The target is an HTH LytTR-type domain-containing protein from Streptococcus: MKLEIIKDLSLKETFIKIYLSHMNPKNQRIIDFIKYDSDYNYLYGSRNSKIYLLQPDWIVRFYTENKKVFIETAQSIYQSKYRLYQLEELLPKYFIRSSHSEIINTKQIKELNLSFKGTIQVVFKSGQNTFVSRRSIPNFKKALGL

The starting design is an 88-residue minibinder: EEEEEEELEGLSPEDREQYEKQLYADILSAADDILDMRFYEKYNNKFDDEIYQEVLEEIKKEYTKKEFAIFEEEFSRLYEEEAKRYNQ

Computed backbone of the complex, before any changes:
Amino acid sequence: MKLEIIKDLSLKETFIKIYLSHMNPKNQRIIDFIKYDSDYNYLYGSRNSKIYLLQPDWIVRFYTENKKVFIETAQSIYQSKYRLYQLEELLPKYFIRSSHSEIINTKQIKELNLSFKGTIQVVFKSGQNTFVSRRSIPNFKKALGL
Amino acid sequence: EEEEEEELEGLSPEDREQYEKQLYADILSAADDILDMRFYEKYNNKFDDEIYQEVLEEIKKEYTKKEFAIFEEEFSRLYEEEAKRYNQ
């Protein structure tokens, strides 16, 4: 696959064209990621037997508890139908896997405490915190430019 | 264990307790997700003890002895449960 990037300062928003000879699973995943980061990239969350459409920017983190995946926003907690490894492929790149049990929204980070050898403490804008697993530290740092 | 203590040096007792609870949950979640991923592939292939052993060998390289013991216990339990459901 070849990628051409053209900077055009006259554009008001990014425009993406994809030229394909054939649709295949790899290209479909790329298209889905692009659509997911567009105006229509909502996530379904359930709460009290209702289904809600959640914008990614509202989400603090995804985490597992008792074999269920939860979606935490500043106001409420919802249940996801997707597993974390499925969400990791669907979410915008600013969501980073912090462990096998958690994906965090880096836009919701208030501060990072890097003073520990075996973890990173993440404090969210909500005031809650979490710890990055030892195995996730290298990728987590790389994703944040640390 | 001494390496674990050094890696967590400076955490308050409360933060250390939270970290350890997260680690335990993280390992259980990994076992569940890995089994689920293999079931997706299993719909194209039969439930296979060779795949089970392959997973254990991969995870053994990534985890400490303590972590692997937790993973193996949960993964084997989940594997046996799904084998029963698959065969009825």

The binder's second helix lies across the site, running from target Phe131, past His100 and Ser101, to Tyr85. The target's Arg83, Arg97, Arg134 and Arg135 line this path with positive charge. All structures and binding effects here are computed predictions, not experimental findings.

Which is predicted to bind more tightly, the starting design or the binder carrying Asp15Asn/Leu23Glu/Ala30His/Asp33Glu? The new candidate, which becomes the current lead with all four mutations. Leu23 only grazes target Arg135, whereas Glu23 forms a salt bridge with it and hydrogen-bonds to the Arg134 backbone. Glu33 gives up a salt bridge to target Arg83, keeps one to Arg97 and reaches the Tyr85 backbone. An added acid among arginines plausibly helps, though no mutation is tested alone.

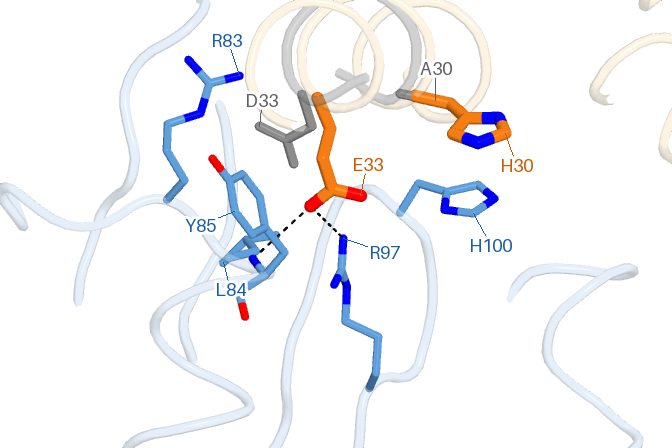
Asp33Glu and Ala30His near target Tyr85, Arg97 and His100, with old side chains grey, new ones orange and target residues blue. Dashes in these pictures mark polar contacts in a single prediction; only those that persist from model to model count as bonds in the text.

Should we consider Leu11Asn/Glu23Tyr/Glu74Phe a downgrade from the current lead? Yes, a large predicted downgrade, with no reliable placement of the binder. In the lead, Leu11 rests against target Phe131, Glu23 pairs with target Arg135, and Glu74 has no stable partner. Losing the first two interactions may be the cause.

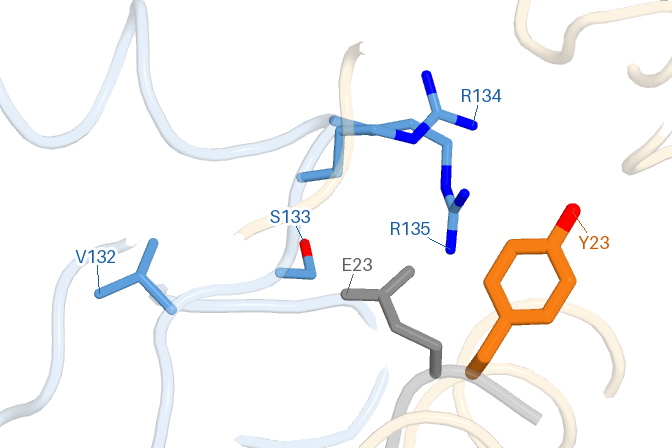
Glu23Tyr, overlaid on the lead's pose, beside target Ser133, Arg134 and Arg135.

Where does Asn15Asp/His30Leu/Met37Arg land relative to the current lead? On par in the prediction, so the lead stays. The new residues keep their respective target partners, Phe131, His100 and Tyr85, suggesting some tolerance at these positions. Elsewhere, Glu23 loses its salt bridge while the first helix regains contacts with target Lys117 and Gly118.

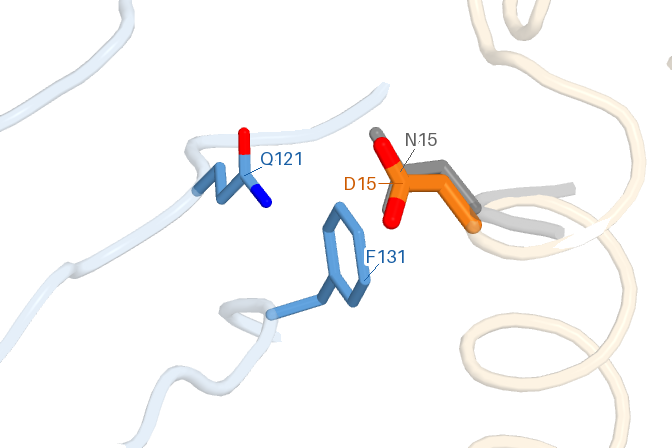
Asn15Asp beside target Gln121 and Phe131.

Is complex formation favoured or disfavoured by Asp26Ser/Ser29Gly/Asp36His? Neither, as modelled, and the lead is retained. Ser26 keeps a hydrogen bond to the target's His100 backbone but loses the Arg135 salt bridge. Gly29 gives up hydrogen bonds to target Thr64 and Ser101, and His36 holds target Arg83 while releasing Tyr85. New contacts with target Lys117 and Gly118 may compensate.

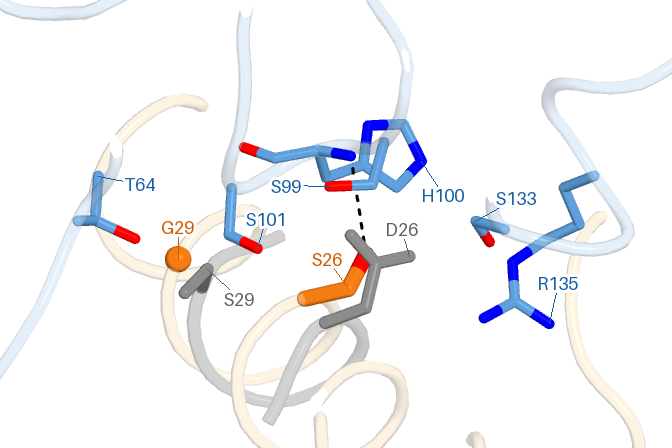
Asp26Ser and Ser29Gly near target Thr64, His100, Ser101 and Arg135.

If we make Ser29Gly/Met37Leu/Glu41Ala/Glu67Asp, does binding suffer? No, it is expected to hold steady, leaving the lead unchanged. Gly29 again sheds the serine's hydrogen bonds. Leu37 still lies against target Tyr85, but Ala41 does not, and Asp67 loses the salt bridges to target Arg134 and Arg135. Binder Glu4 picks up that Arg134, perhaps offsetting the loss.

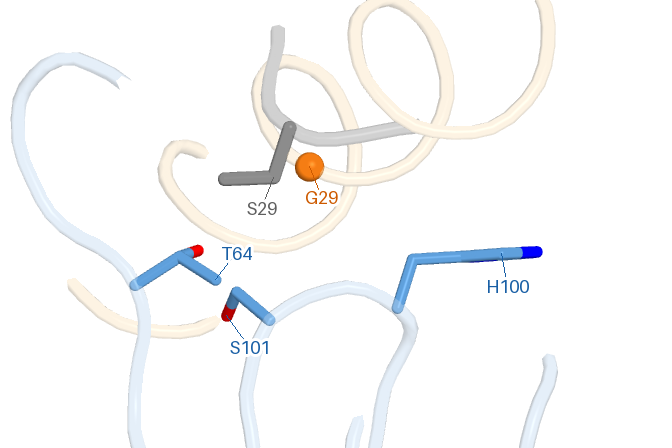
Ser29Gly beside target Thr64, His100 and Ser101.

Compare Glu6Arg/Gln22Glu/Asp36Asn/Glu67Arg with the current lead: which binds more tightly? The lead, by a wide predicted margin. Glu22 preserves the hydrogen bonds to target Thr130 and the Phe131 backbone, but Asn36 largely lets go of target Arg83 and Tyr85. Neither new arginine finds a steady partner, and Glu67's salt bridges disappear. Making the binder more positive probably suits this basic surface poorly.

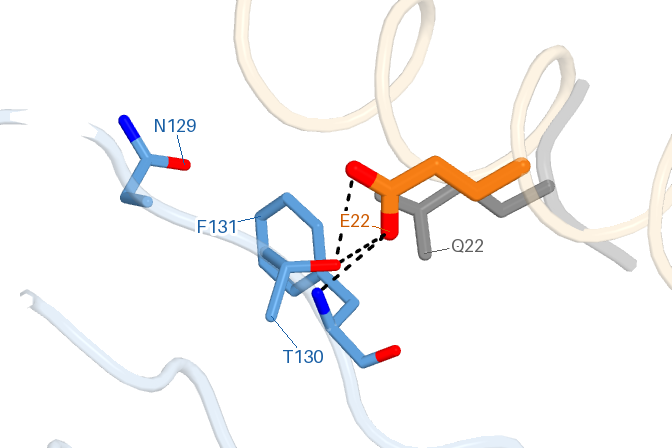
Gln22Glu beside target Asn129, Thr130 and Phe131.

Is Glu6Ile/Glu33Tyr/Asp36Asn a step down from the current lead? Yes, predicted binding weakens. Ile6 gains contact with target Arg134, but Tyr33, while still against target Tyr85, cannot supply the salt bridge to Arg97. Asn36 again loses the aspartate's hold. Removing two neighbouring acids from this patch is a likely cost.

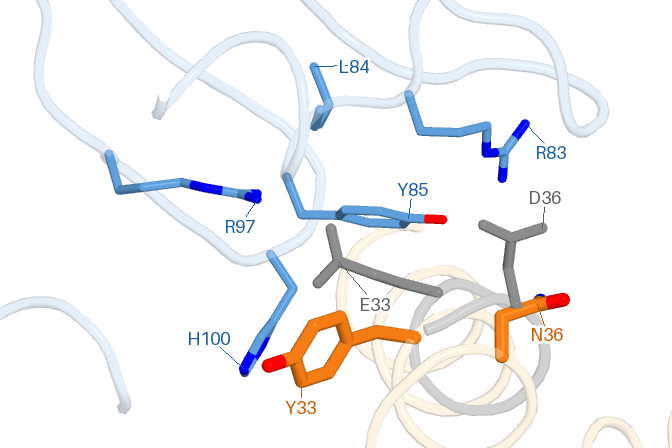
Glu33Tyr and Asp36Asn near target Arg83, Tyr85 and Arg97.

Where does Asn15His/Gln22Tyr/Asp26Ser/His30Met stand against the current lead? Below it in computed binding. His15 and Met30 keep their partners. Tyr22 still touches target Phe131 but lacks the glutamine's hydrogen bonds, and binder positions 23 and 26 both lose salt bridges to target Arg135. Since Ser26 is tolerated in an earlier combination, suspicion falls on Tyr22, without proof.

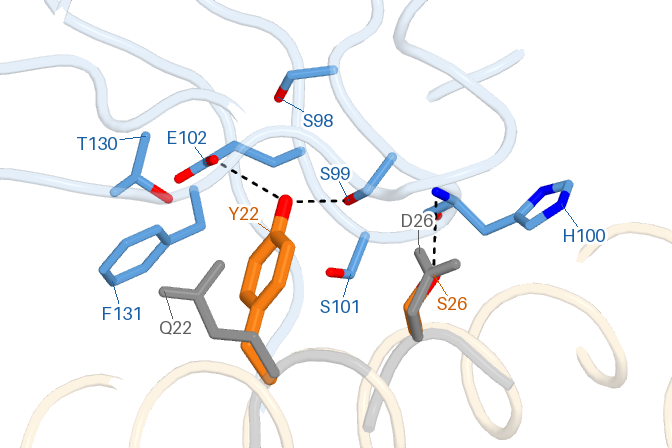
Asp26Ser and Gln22Tyr near target His100, Thr130 and Phe131.

Does Asn15Trp/His30Gln/Asp36Glu favour or disfavour the complex? It is predicted to disfavour it. Trp15 adds contact with target Asn129, and Gln30 adds a hydrogen bond to target His100. The longer Glu36 forms a salt bridge with target Arg83 but leaves Tyr85. That departure may matter, although the contacts offer no clear explanation.

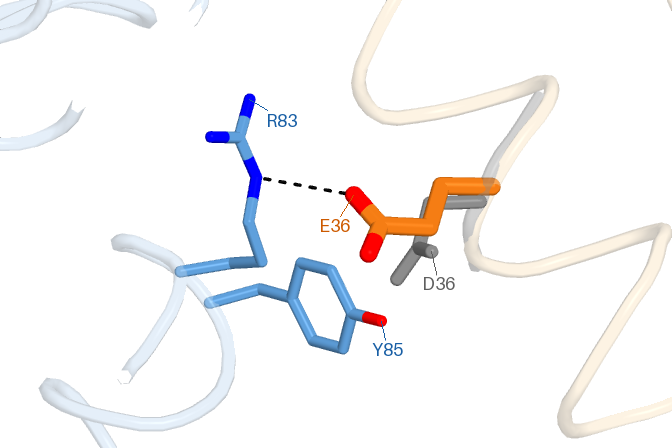
Asp36Glu beside target Arg83 and Tyr85.

Would binding suffer with Tyr19Asn/Ser29Asp/His30Asp/Leu78Lys? Yes, severely in the prediction, and no dependable bound arrangement emerges. The candidate removes rings that rest on target Phe131 and His100, adds two acids to an already acidic helix, and puts a charge at binder position 78, which only grazes target Lys67. Either the interface or the fold could be disturbed; we cannot tell which mutation is responsible.

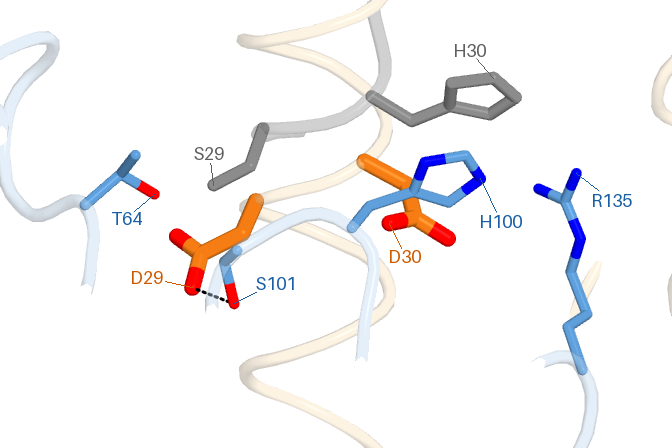
Ser29Asp and His30Asp near target Thr64, His100 and Ser101.

Between Asp32Glu/Glu33Arg/Asp36Glu/Glu41Asp and the current lead, which holds the target more tightly? The lead is predicted to. Glu32 and Glu36 both pair with target Arg83, but binder positions 36 and 41 lose target Tyr85. Arg33 finds target Glu88, yet also sits close to Arg97, so a former attraction probably becomes a repulsion.

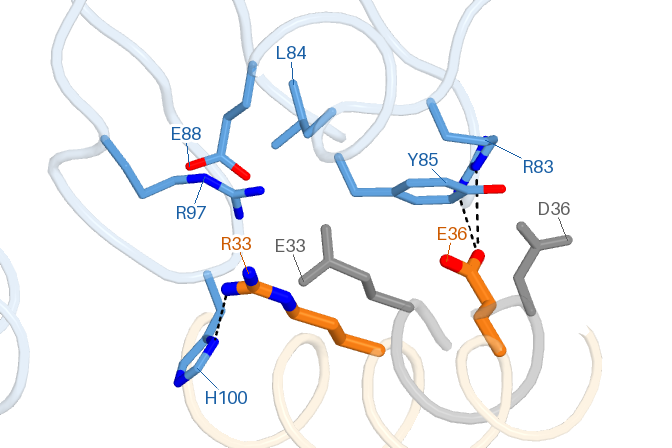
Glu33Arg and Asp36Glu near target Arg83, Tyr85, Glu88 and Arg97.

Does Ser29Arg/Glu33Asp/Glu67Asp count as a downgrade? Yes, a large one as modelled. Arg29 presses against target Thr64, His100 and Ser101 without the serine's hydrogen bonds. Both acids lose reach: Asp33 keeps target Arg97 but not Tyr85, and Asp67 keeps target Arg134 but not Arg135. Because glycine at 29 is tolerated without those hydrogen bonds, arginine's bulk or charge may contribute.

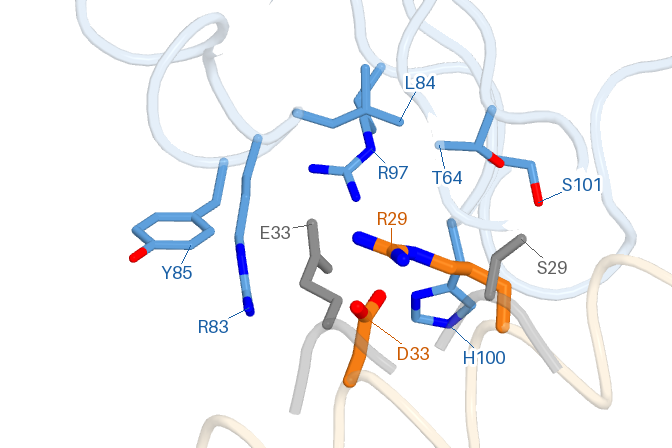
Glu33Asp and Ser29Arg near target Thr64, Tyr85, Arg97 and Ser101.

Where does Gln22Arg/Asp36Met/Leu78Pro land relative to the current lead? Far below it in predicted binding, and the binder shifts on the target. Arg22 leaves target Thr130 and Phe131 for Tyr63 and Thr64, close to the like charge of Arg61. Met36 only brushes target Tyr85, and Pro78 may distort the binder's fourth helix.

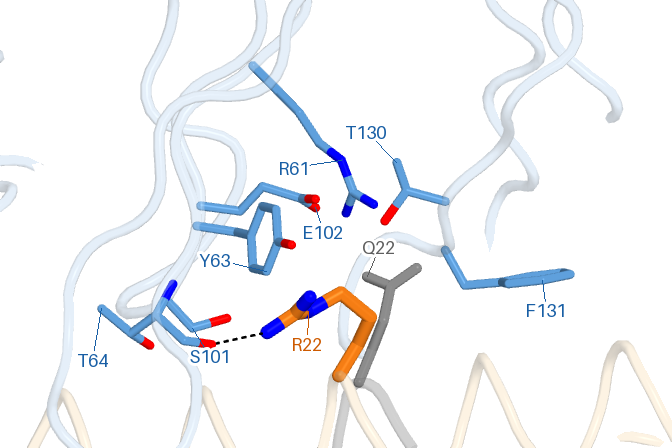
Gln22Arg, with the lead overlaid on the new pose, near target Arg61, Tyr63, Thr130 and Phe131.

Is complex formation helped or hindered by Glu6Ala/Glu62Ala/Tyr63Ile? Strongly hindered, according to the prediction. The two glutamates scarcely touch the target, and Ile63 still contacts target Arg135, so these contacts do not explain the size of the drop. Perhaps the binder's Tyr63 also supports its own loop.

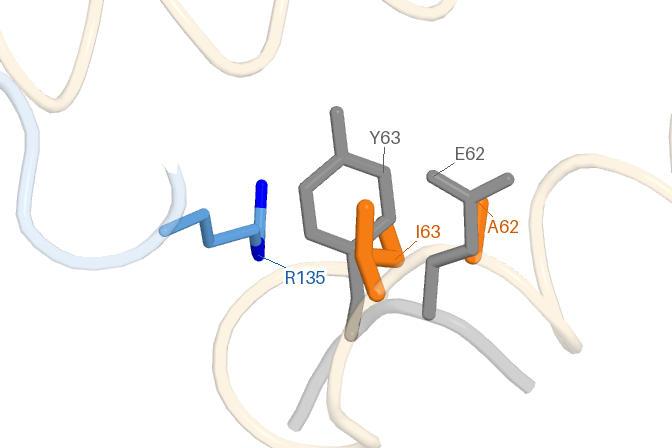
Tyr63Ile and Glu62Ala, with the lead overlaid on the new pose, beside target Arg135.

If we introduce Gln22Trp/Ser29Leu/Asp36Met, does binding suffer? Yes, it is expected to fall sharply. All three positions lose their hydrogen bonds. Trp22 spreads across target Ser99, Phe131 and Ser133, while binder Leu11 and Asn15 come away from that phenylalanine. Hydrophobic bulk seems a poor substitute for these polar side chains.

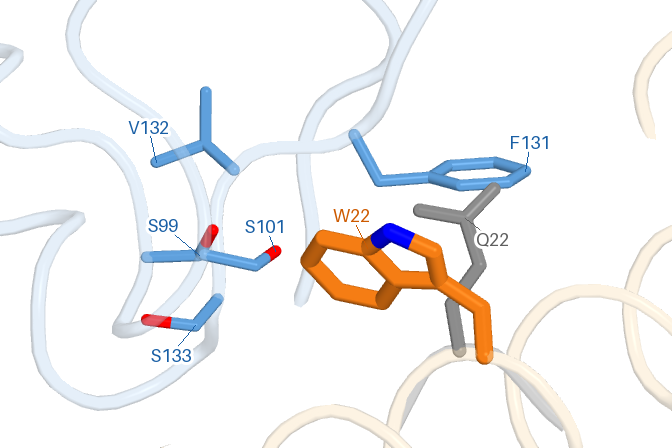
Gln22Trp, with the lead overlaid on the new pose, near target Ser99, Phe131 and Ser133.

Compare Ser29Asp/Asp32Trp/Tyr86Ser with the current lead: which binds more tightly? The candidate is predicted to, and it becomes the current lead with all three mutations. Asp29 keeps the hydrogen bonds to target Thr64 and Ser101 and adds contact with His100. Trp32 trades a salt bridge for packing across target Thr64, Lys67 and Arg83, plausibly using the hydrocarbon stems of the basic side chains. Binder position 86 has no stable contact before or after. Asp29 also appears in a much poorer candidate, a reminder that these outcomes belong to combinations.

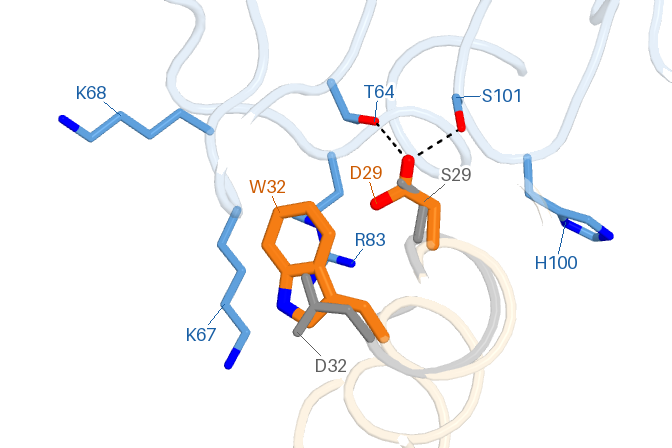
Ser29Asp and Asp32Trp near target Thr64, Lys67, Arg83 and Ser101.

Should Leu11Phe/Gln22Asn/Glu67Asp be considered a downgrade from this new lead? Yes, a steep predicted one. Phe11 adds contact with target Phe116, but the shorter Asn22 keeps only target Thr130 and loses Phe131. Asp67 loses its salt bridges, as it does in an earlier neutral candidate, which points tentatively towards position 22 or 11.

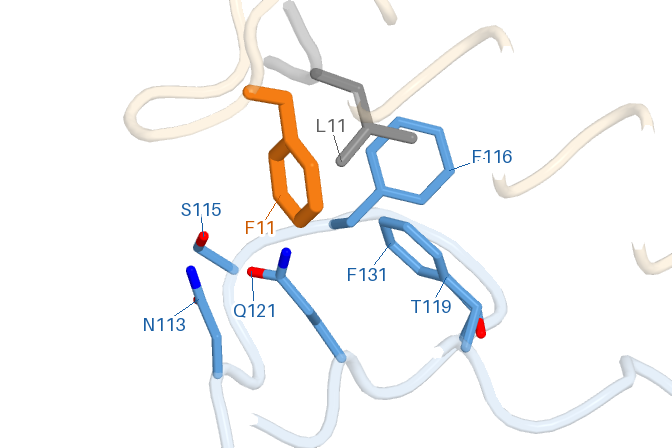
Leu11Phe near target Phe116, Thr119 and Phe131.

The best design overall therefore carries Asp15Asn/Leu23Glu/Ser29Asp/Ala30His/Asp32Trp/Asp33Glu/Tyr86Ser. It has a confidently modelled interface and is predicted to bind far better than the start: EEEEEEELEGLSPENREQYEKQEYADILDHAWEILDMRFYEKYNNKFDDEIYQEVLEEIKKEYTKKEFAIFEEEFSRLYEEEAKRSNQ

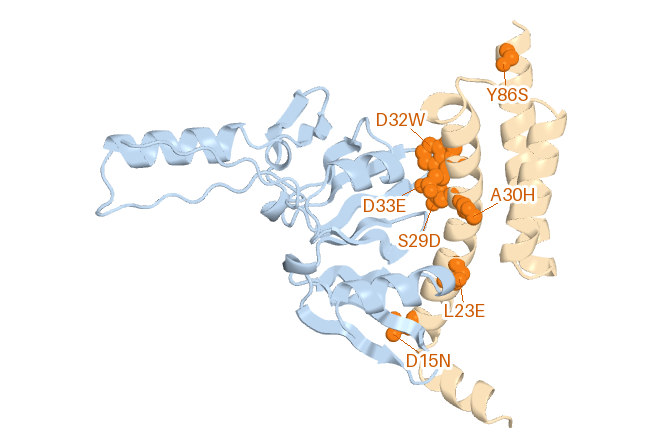
The final complex, with the target pale blue, the binder pale orange and the mutated side chains as orange spheres.

What, then, does this target want? The predictions favour a helix that packs around target Phe131 at one end and Tyr85 at the other, with acids facing the arginines. Binder Leu11, Gln18, Tyr19 and Gln22 surround the phenylalanine, and glutamine at 22 has the reach to hydrogen-bond to the target's strand. Every candidate replacing it fares worse, though always alongside other mutations.

Further along the binder, the favoured combination has glutamate at 23 and 33, a small residue such as aspartate at 29, tryptophan at 32 and aspartate at 36, with Tyr63 and Glu67 facing target Arg135. Positions 15, 26, 30, 37 and 41 accept some substitutions. The predictions discourage arginine at 22, 29, 33 or 67, large rings at 22, and stripping away the packing around target Phe131.